The target is a DUF7706 family protein from Undibacterium; the sequence shown may be one domain of it. The binder is a small designed protein of 91 residues.

Target sequence: MKTWGCSEMRTVKITSYMNADQAEALAQFFKRIGFSEFKQLAVSIDEAYLMQEGALKVADGLADNGFAPR
Starting binder sequence: SNPPAEAKKVKIYFLKNNARSIKDELEKAESMSASDLESLIRVGRSFLSTIENADFDEDEDDPDLDELKKTAKELANALIKASAILAKKKS

The site lies mostly on the target's helices. Its greasy part includes F30, F35, F38, I45, Y49, L56 and the small alanines A55, A59 and A63. Charged and polar residues sit among them: K31, K39, D46, Q52 and D60. The loop residues I33, G34, A68 and P69 add to the edges.

The binder meets this surface with two helices and the loop before them. On helix 1, F14 lies against F30, Q52, A55 and L56, while N18 and S21 hydrogen-bond to the target's backbone around F35. On helix 2, L40 and V43 cover F35, with I45 and Y49 beside it. K11, in the loop, pairs with D60.

Structures and outcomes alike are computed, from models of the interface and a score, and nothing here is measured. Each trial alters the current lead, meaning the best design so far; its replacements are kept only if it comes out ahead.

Trial 1: L40A

What happens when L40, on helix 2 of the binder, becomes alanine?

Prediction: L40A comes out behind the current lead. L40 packs against the target's F35 and I45. The model does not place A40 with confidence, so its own contacts can't be read. A likely reason is size: alanine has much less greasy surface to offer those two residues.

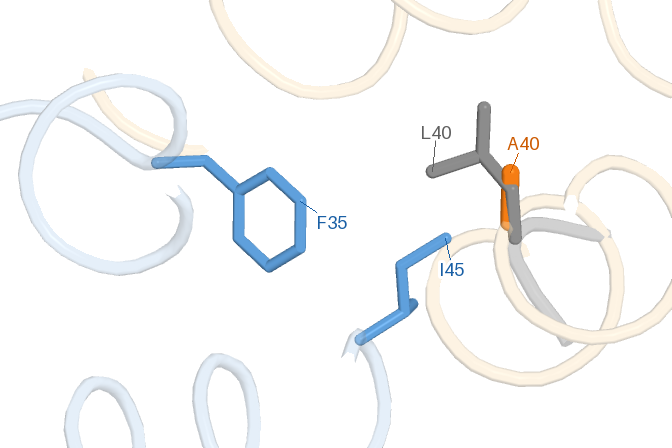
Close-up of L40A laid onto the earlier design's pose, with the old side chain gray, the new one orange and the target's F35 and I45 blue. Here and below, any dashes link polar atoms that lie close in one sampled model; the text goes by what most predictions agree on, which may be fewer bonds.

Trial 2: I22A

What does the same kind of replacement do at I22, on helix 1?

Prediction: I22A is inferior by the score. In the current lead, I22 rests on the target's F35. The position of A22 is uncertain in the model, but the small side chain probably covers less of that aromatic ring.

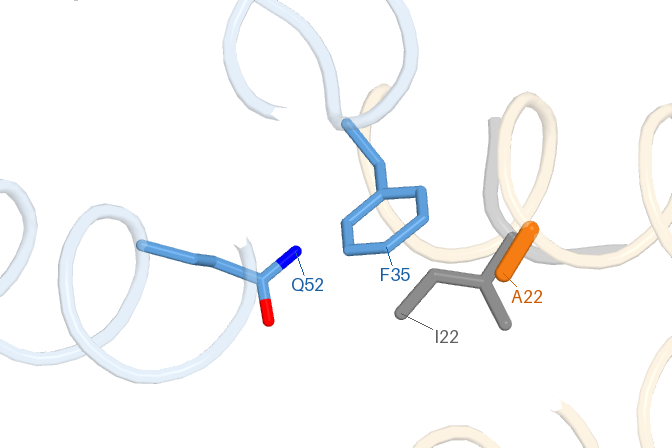
Close-up of I22A, with the target's F35 and Q52.

Trial 3: M32Q/V43I

How does the design fare when M32, in the loop between the helices, becomes glutamine and V43, on helix 2, becomes isoleucine?

Prediction: Predicted binding is reduced. M32 only grazes the target's I45, whereas V43 packs on F35 and Y49. Neither new side chain has a dependable modeled position, so the contacts don't explain the result, and the trial can't say which replacement is responsible.

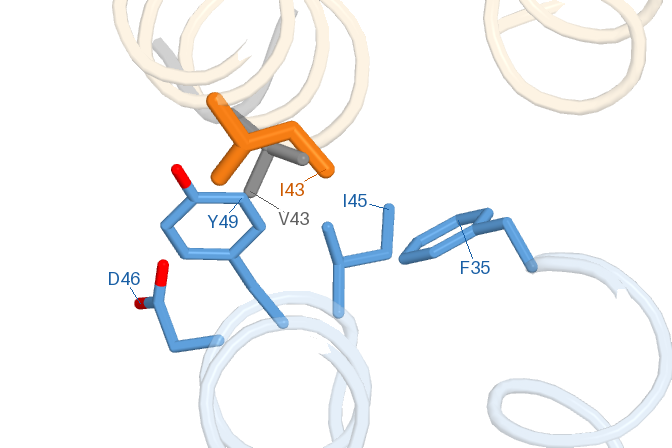
Close-up of V43I, with the target's F35, I45, D46 and Y49.

Trial 4: D36F

Can a large aromatic ring replace the acid D36, near the start of helix 2?

Prediction: D36F is computed to be unfavorable. D36 lies against the target's I45, a greasy neighbor that might seem to welcome phenylalanine. Yet the model finds no reliable place for F36. The bulk of the ring may be hard to fit here, though the contacts leave that open.

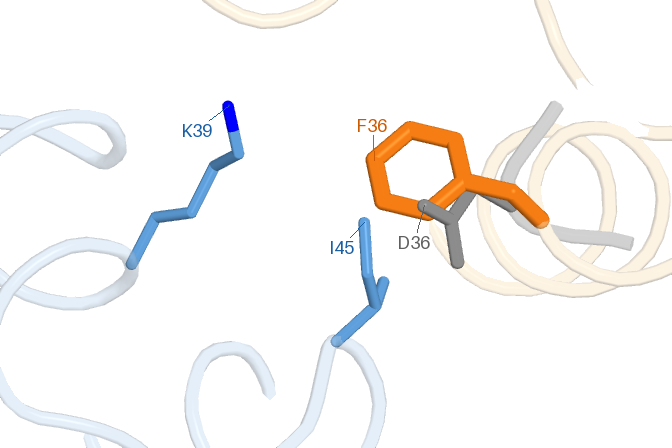
Close-up of D36F, with the target's K39 and I45.

Trial 5: F47S

What if F47, further along helix 2, becomes serine?

Prediction: F47S is predicted to diminish binding. F47 packs on the target's Y49 and Q52. S47 has no settled position in the model. Serine is small and polar, so it probably can't replace the broad contact an aromatic ring makes with Y49 and Q52.

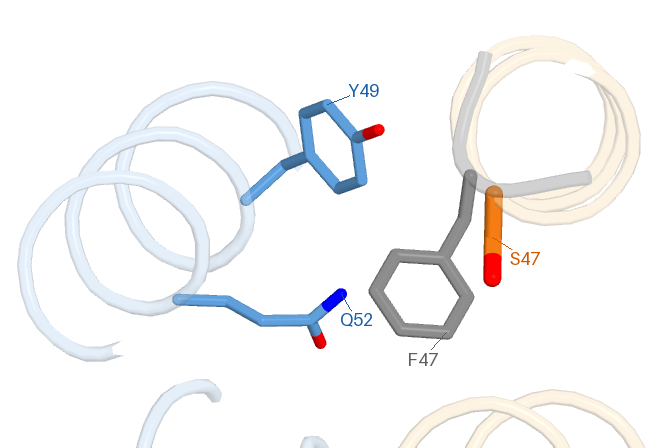
Close-up of F47S, with the target's Y49 and Q52.

Trial 6: R42L

What follows when the positive charge of R42, on helix 2, gives way to a greasy leucine?

Prediction: Predicted binding is essentially unchanged, so the current lead keeps R42. Arginine forms a salt bridge with the target's D46; L42 makes no lasting contact with the target. The lost charge pair seems to contribute little to the computed outcome.

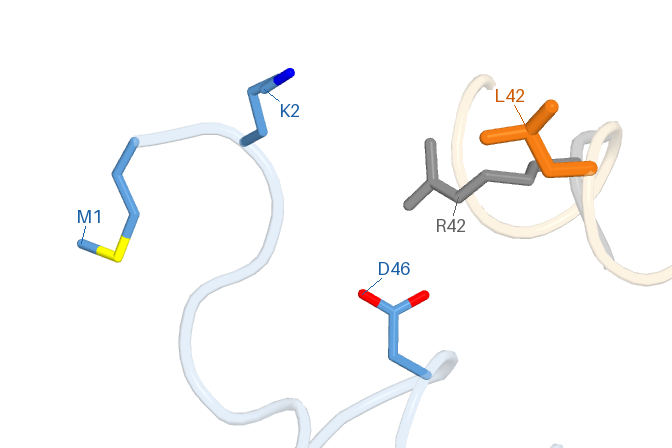
Close-up of R42L, with the target's M1, K2 and D46.

Trial 7: R42D

And if the charge at R42 is reversed, with aspartate facing the same region?

Prediction: R42D also comes out level with the current lead, which again stays as it is. The salt bridge to the target's D46 can't form between two acids, and D42 is not confidently placed. Like charges should repel, so the flat result suggests that this position has only a weak hold on the prediction.

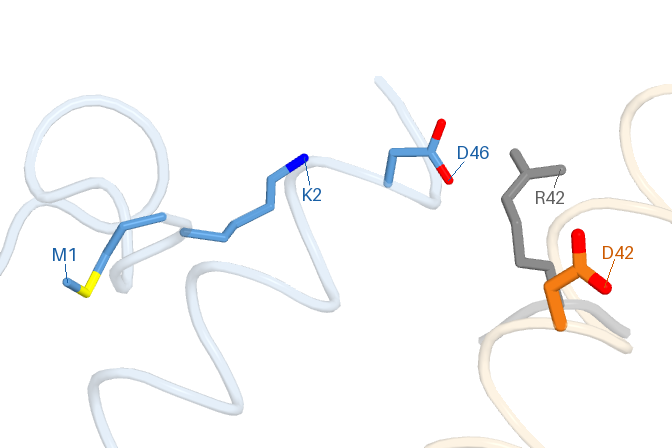
Close-up of R42D, with the target's M1, K2 and D46.

Trial 8: V43G

What does the design do when V43, on helix 2, loses its side chain altogether and becomes glycine?

Prediction: V43G is far superior by the score and becomes the current lead, so G43 is carried forward. V43 packs on the target's F35 and Y49; G43 just grazes Y49. Its neighbors gain, however. I22 now packs on Y49, E25 on F35, and the backbone of L40 hydrogen-bonds to Y49, while S46 lets go of Y49. Removing bulk at 43 may let the surrounding residues sit closer to the target.

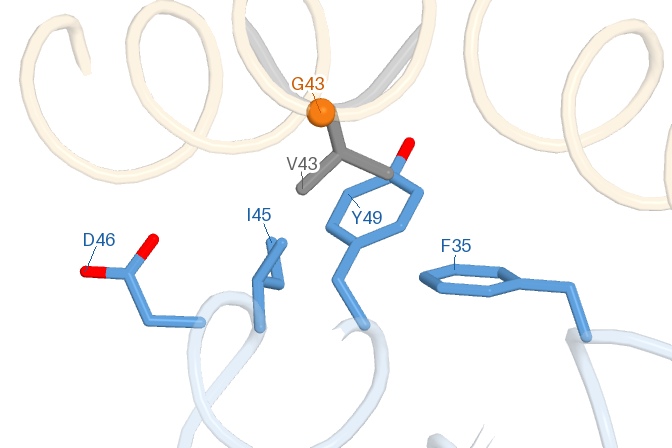
Close-up of V43G, with the target's F35, I45, D46 and Y49.

Trial 9: N2Y/L40W

How do two aromatic replacements fare, tyrosine for N2 in the leading loop and tryptophan for L40 on helix 2?

Prediction: The pair comes out far behind. N2 packs on the target's A68, a contact Y2 doesn't keep. W40 holds on to F35, I45 and Y49 and adds K39, but S21 loses its hydrogen bond to the backbone of F35, and E25 loses its packing on F35 and K39. Tryptophan's size may disturb these neighbors, though N2Y could share the blame.

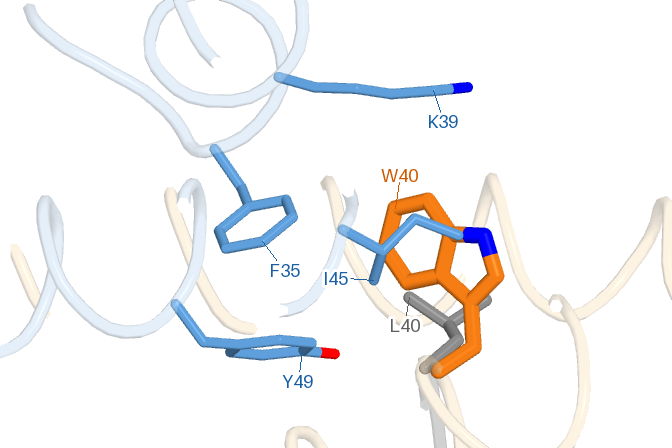
Close-up of L40W, with the target's F35, K39, I45 and Y49.

Trial 10: Y13F/S21R

What comes of removing a hydroxyl at Y13 and putting a long, charged arginine at S21, both on helix 1?

Prediction: Predicted binding is greatly reduced. F13 still packs on the target's K31, just as Y13 does. R21 gains a salt bridge with E37 but gives up S21's hydrogen bonds to the backbone of F35 and S36, and N18 loses its own to the backbone of I33. The new charge pair apparently doesn't repay those losses, though the two replacements are not separated.

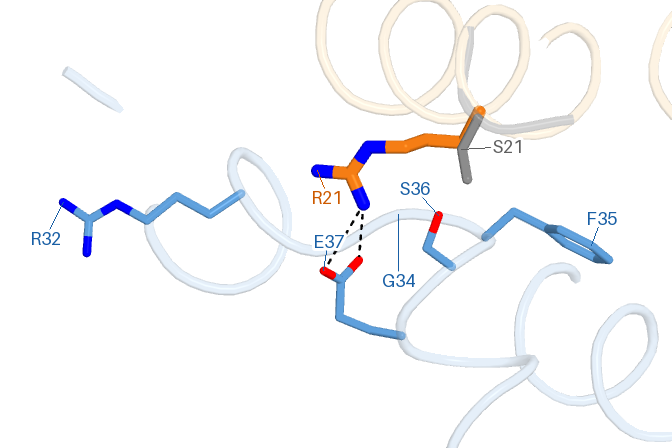
Close-up of S21R, with the target's R32, G34, F35, S36 and E37.

Trial 11: Y13M/G43S

What if Y13 becomes methionine while G43 takes on the small side chain of serine?

Prediction: This pair is computed to be strongly unfavorable. Y13 packs on the target's K31, and G43 grazes Y49. Neither M13 nor S43 has a trustworthy modeled position, so the contacts don't show why, or which replacement matters more.

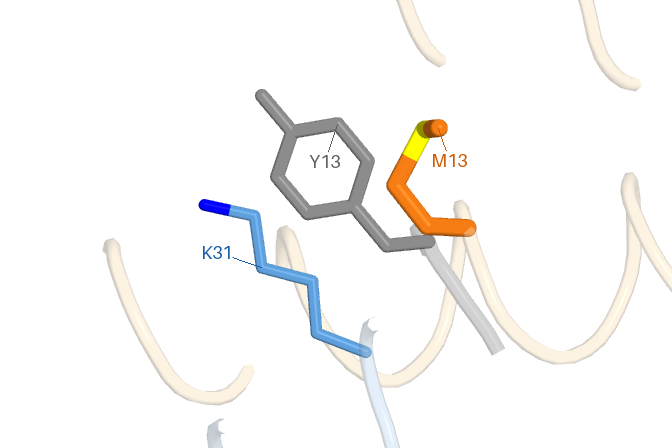
Close-up of Y13M, with the target's K31.

Trial 12: K11P/D24K

What happens when K11, in the leading loop, becomes proline and D24, on helix 1, swaps its negative charge for a positive one?

Prediction: The pair is predicted to boost binding by a large margin and becomes the current lead, keeping G43 and adding P11 and K24. K11 packs on the target's D60 and forms a salt bridge with it. P11 gives up that bridge but packs on A59, D60 and A63. K9 gains A63, and Y13 gains F30 and A68, against smaller losses at A7, F14 and N18. Compact, greasy proline plausibly suits the alanines. Residue 24 has no lasting target contact either way, but its share in the gain is untested.

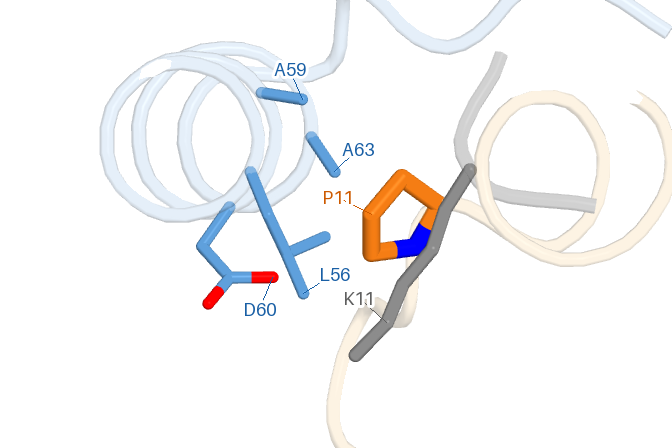
Close-up of K11P, with the target's L56, A59, D60 and A63.

Trial 13: F14L/K16H

How does helix 1 cope with leucine for F14 and histidine for K16?

Prediction: The design is far inferior by the score. F14 packs on the target's F30, F38, Q52, A55, L56 and A59; L14 keeps only F30 and L56. Position 16 has no lasting target contact before or after. P11 also loses A59 and D60, and K9 loses A63. Leucine's smaller surface is a likely part of the reason, though K16H came along with it.

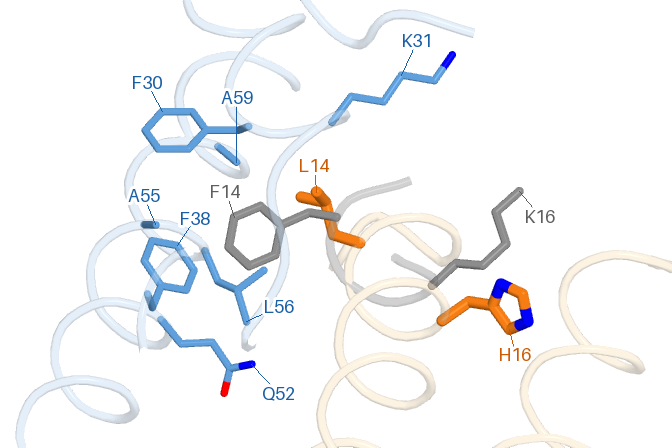
Close-up of F14L and K16H, with the target's F30, K31, F38, Q52, A55, L56 and A59.

Trial 14: F14Y/E25Y

Will tyrosine serve at both F14 and E25, on helix 1?

Prediction: The double replacement comes out behind, by a plain rather than a large margin. Y14 gains a hydrogen bond to the backbone of the target's Q52 but loses F38 and A59. Y25 still packs on F35 and K39, yet E25's salt bridge with K39 and hydrogen bond to S36 are gone. Tyrosine carries no negative charge to pair with K39, which may account for some of the loss.

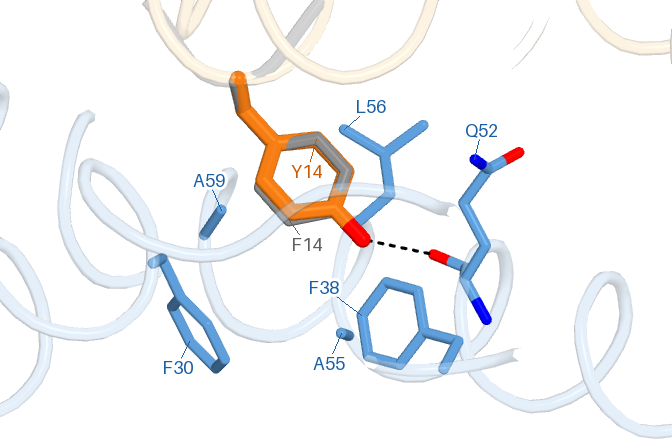
Close-up of F14Y, with the target's F30, F38, Q52, A55, L56 and A59.

Trial 15: L40V/F47L

What do two modest trims on helix 2 do, valine for L40 and leucine for F47?

Prediction: Together they are predicted to diminish binding sharply. V40 still packs on the target's I45, and its backbone still hydrogen-bonds to Y49, but packing on F35 and Y49 is lost. L47 only grazes Q52. Across on helix 1, N18 and E25 each lose a hydrogen bond, to Q52 and S36. Less greasy surface on helix 2 is a reasonable explanation, with the two trims unseparated.

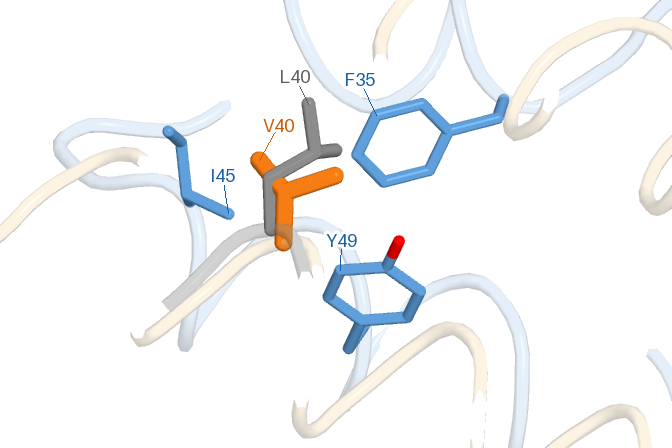
Close-up of L40V, with the target's F35, I45 and Y49.

Trial 16: I22F

Does a bigger, aromatic side chain work at I22, on helix 1?

Prediction: I22F comes out far behind. F22 keeps the target's F35 and Y49 and even adds Q52. Meanwhile L40 loses both its packing on Y49 and its backbone hydrogen bond there, and G44 loses its backbone bond to Y49 too. The larger ring may crowd helix 2, so more contact at one residue need not help the whole.

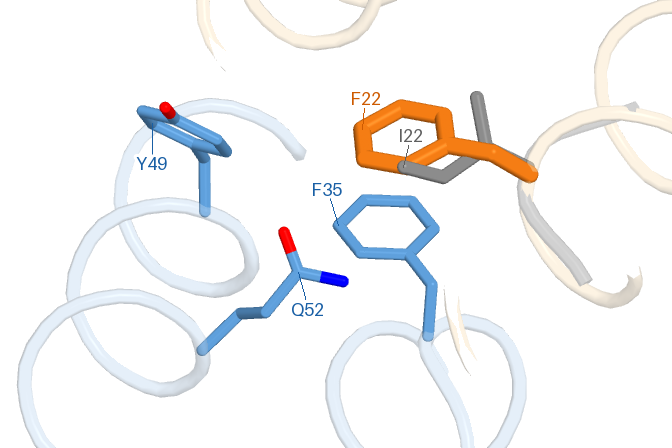
Close-up of I22F, with the target's F35, Y49 and Q52.

Trial 17: G43L/F47M

What if helix 2 carries leucine at G43 and methionine at F47?

Prediction: Predicted binding is greatly reduced. G43 barely meets the target's Y49, and F47 packs on Q52. The model is unsure of both new side chains, so the contacts can't divide the blame. Added bulk at 43 and a lost aromatic ring at 47 are both possible causes.

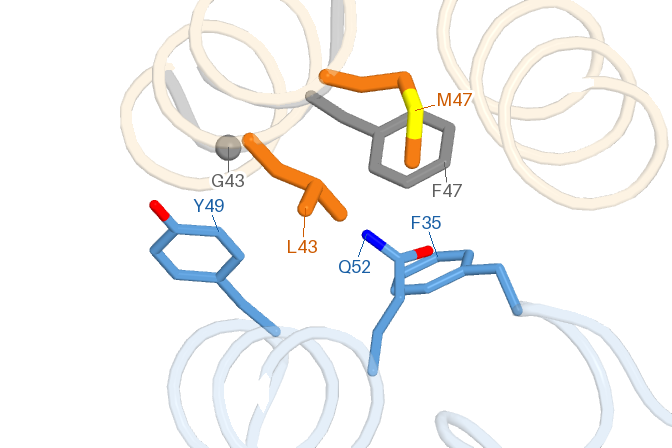
Close-up of G43L and F47M, with the target's F35, Y49 and Q52.

Trial 18: S39R

Does a positive charge at S39, on helix 2, change the outcome?

Prediction: S39R is about even with the current lead, which keeps S39. R39 still packs on the target's I45 and adds a salt bridge with D46, while L40 loses its packing on I45. The gain and the loss may roughly cancel; R42 already pairs with D46 as well.

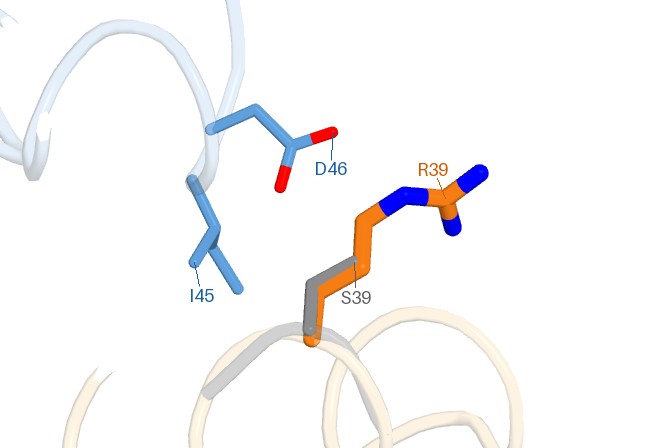
Close-up of S39R, with the target's I45 and D46.

Trial 19: P11K/G43I

What happens when P11 goes back to lysine and G43 becomes isoleucine?

Prediction: The pair is far inferior by the score. P11 packs on the target's A59, D60 and A63, and G43 grazes Y49. Neither K11 nor I43 is placed with confidence, so the cause can't be read from contacts or assigned to one replacement.

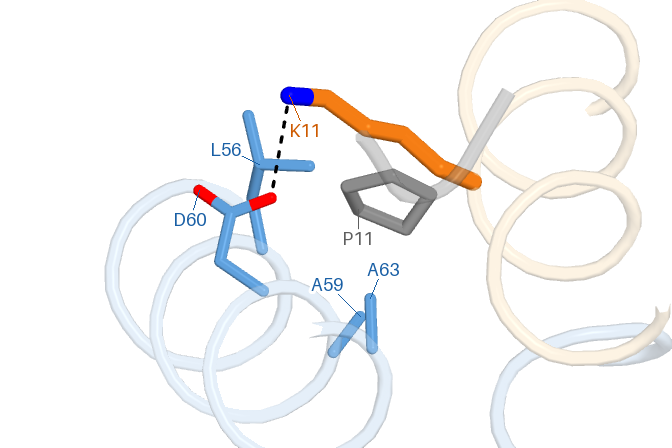
Close-up of P11K, with the target's L56, A59, D60 and A63.

The overall best is therefore the lead set in trial 12, which differs from the start by K11P/D24K/V43G and is computed to be far superior to it.

Final binder sequence: SNPPAEAKKVPIYFLKNNARSIKKELEKAESMSASDLESLIRGGRSFLSTIENADFDEDEDDPDLDELKKTAKELANALIKASAILAKKKS

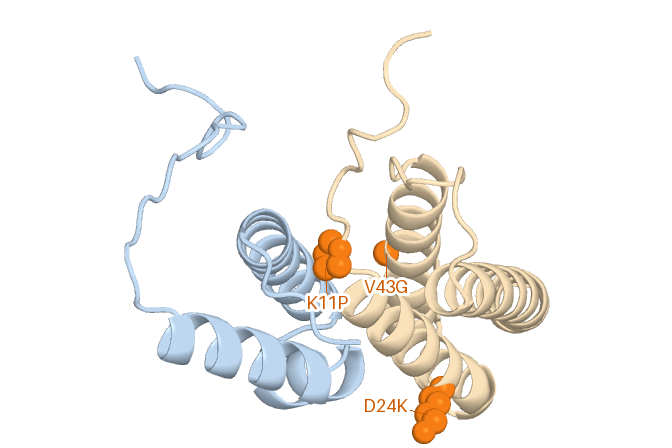
The whole final complex, with the target pale blue, the binder pale orange and the side chains that differ from the start shown as orange spheres.

What this target wants from a binder

The predictions favor a greasy core that fits closely around the target's F35 and Y49. At 40, leucine does best: alanine alone is worse, and the valine and tryptophan versions also fall behind, though each had a partner. At 22, isoleucine is favored over both smaller alanine and larger phenylalanine. At 43, glycine is strongly favored over valine, and every trial that puts a side chain back there loses, always alongside another replacement.

An aromatic ring at 47 is favored over serine, and probably over leucine or methionine. Phenylalanine at 14 looks valuable against F30, F38 and L56, but its replacements were never tried alone. The same doubt covers tyrosine at 13, small serine at 21 with its bonds to the target's backbone, and glutamate at 25 facing K39.

Near A59 and A63, proline at 11 is a promising choice, with its credit still shared with lysine at 24. Around D46, charge seems to matter little: changes at 42 and an added arginine at 39 leave the prediction flat.

What to avoid, by these predictions, is bulk at 22, 36 or 43, and trimming the greasy side chains at 22 and 40. It also pays to look beyond the altered residue, since a new contact can come with losses next door.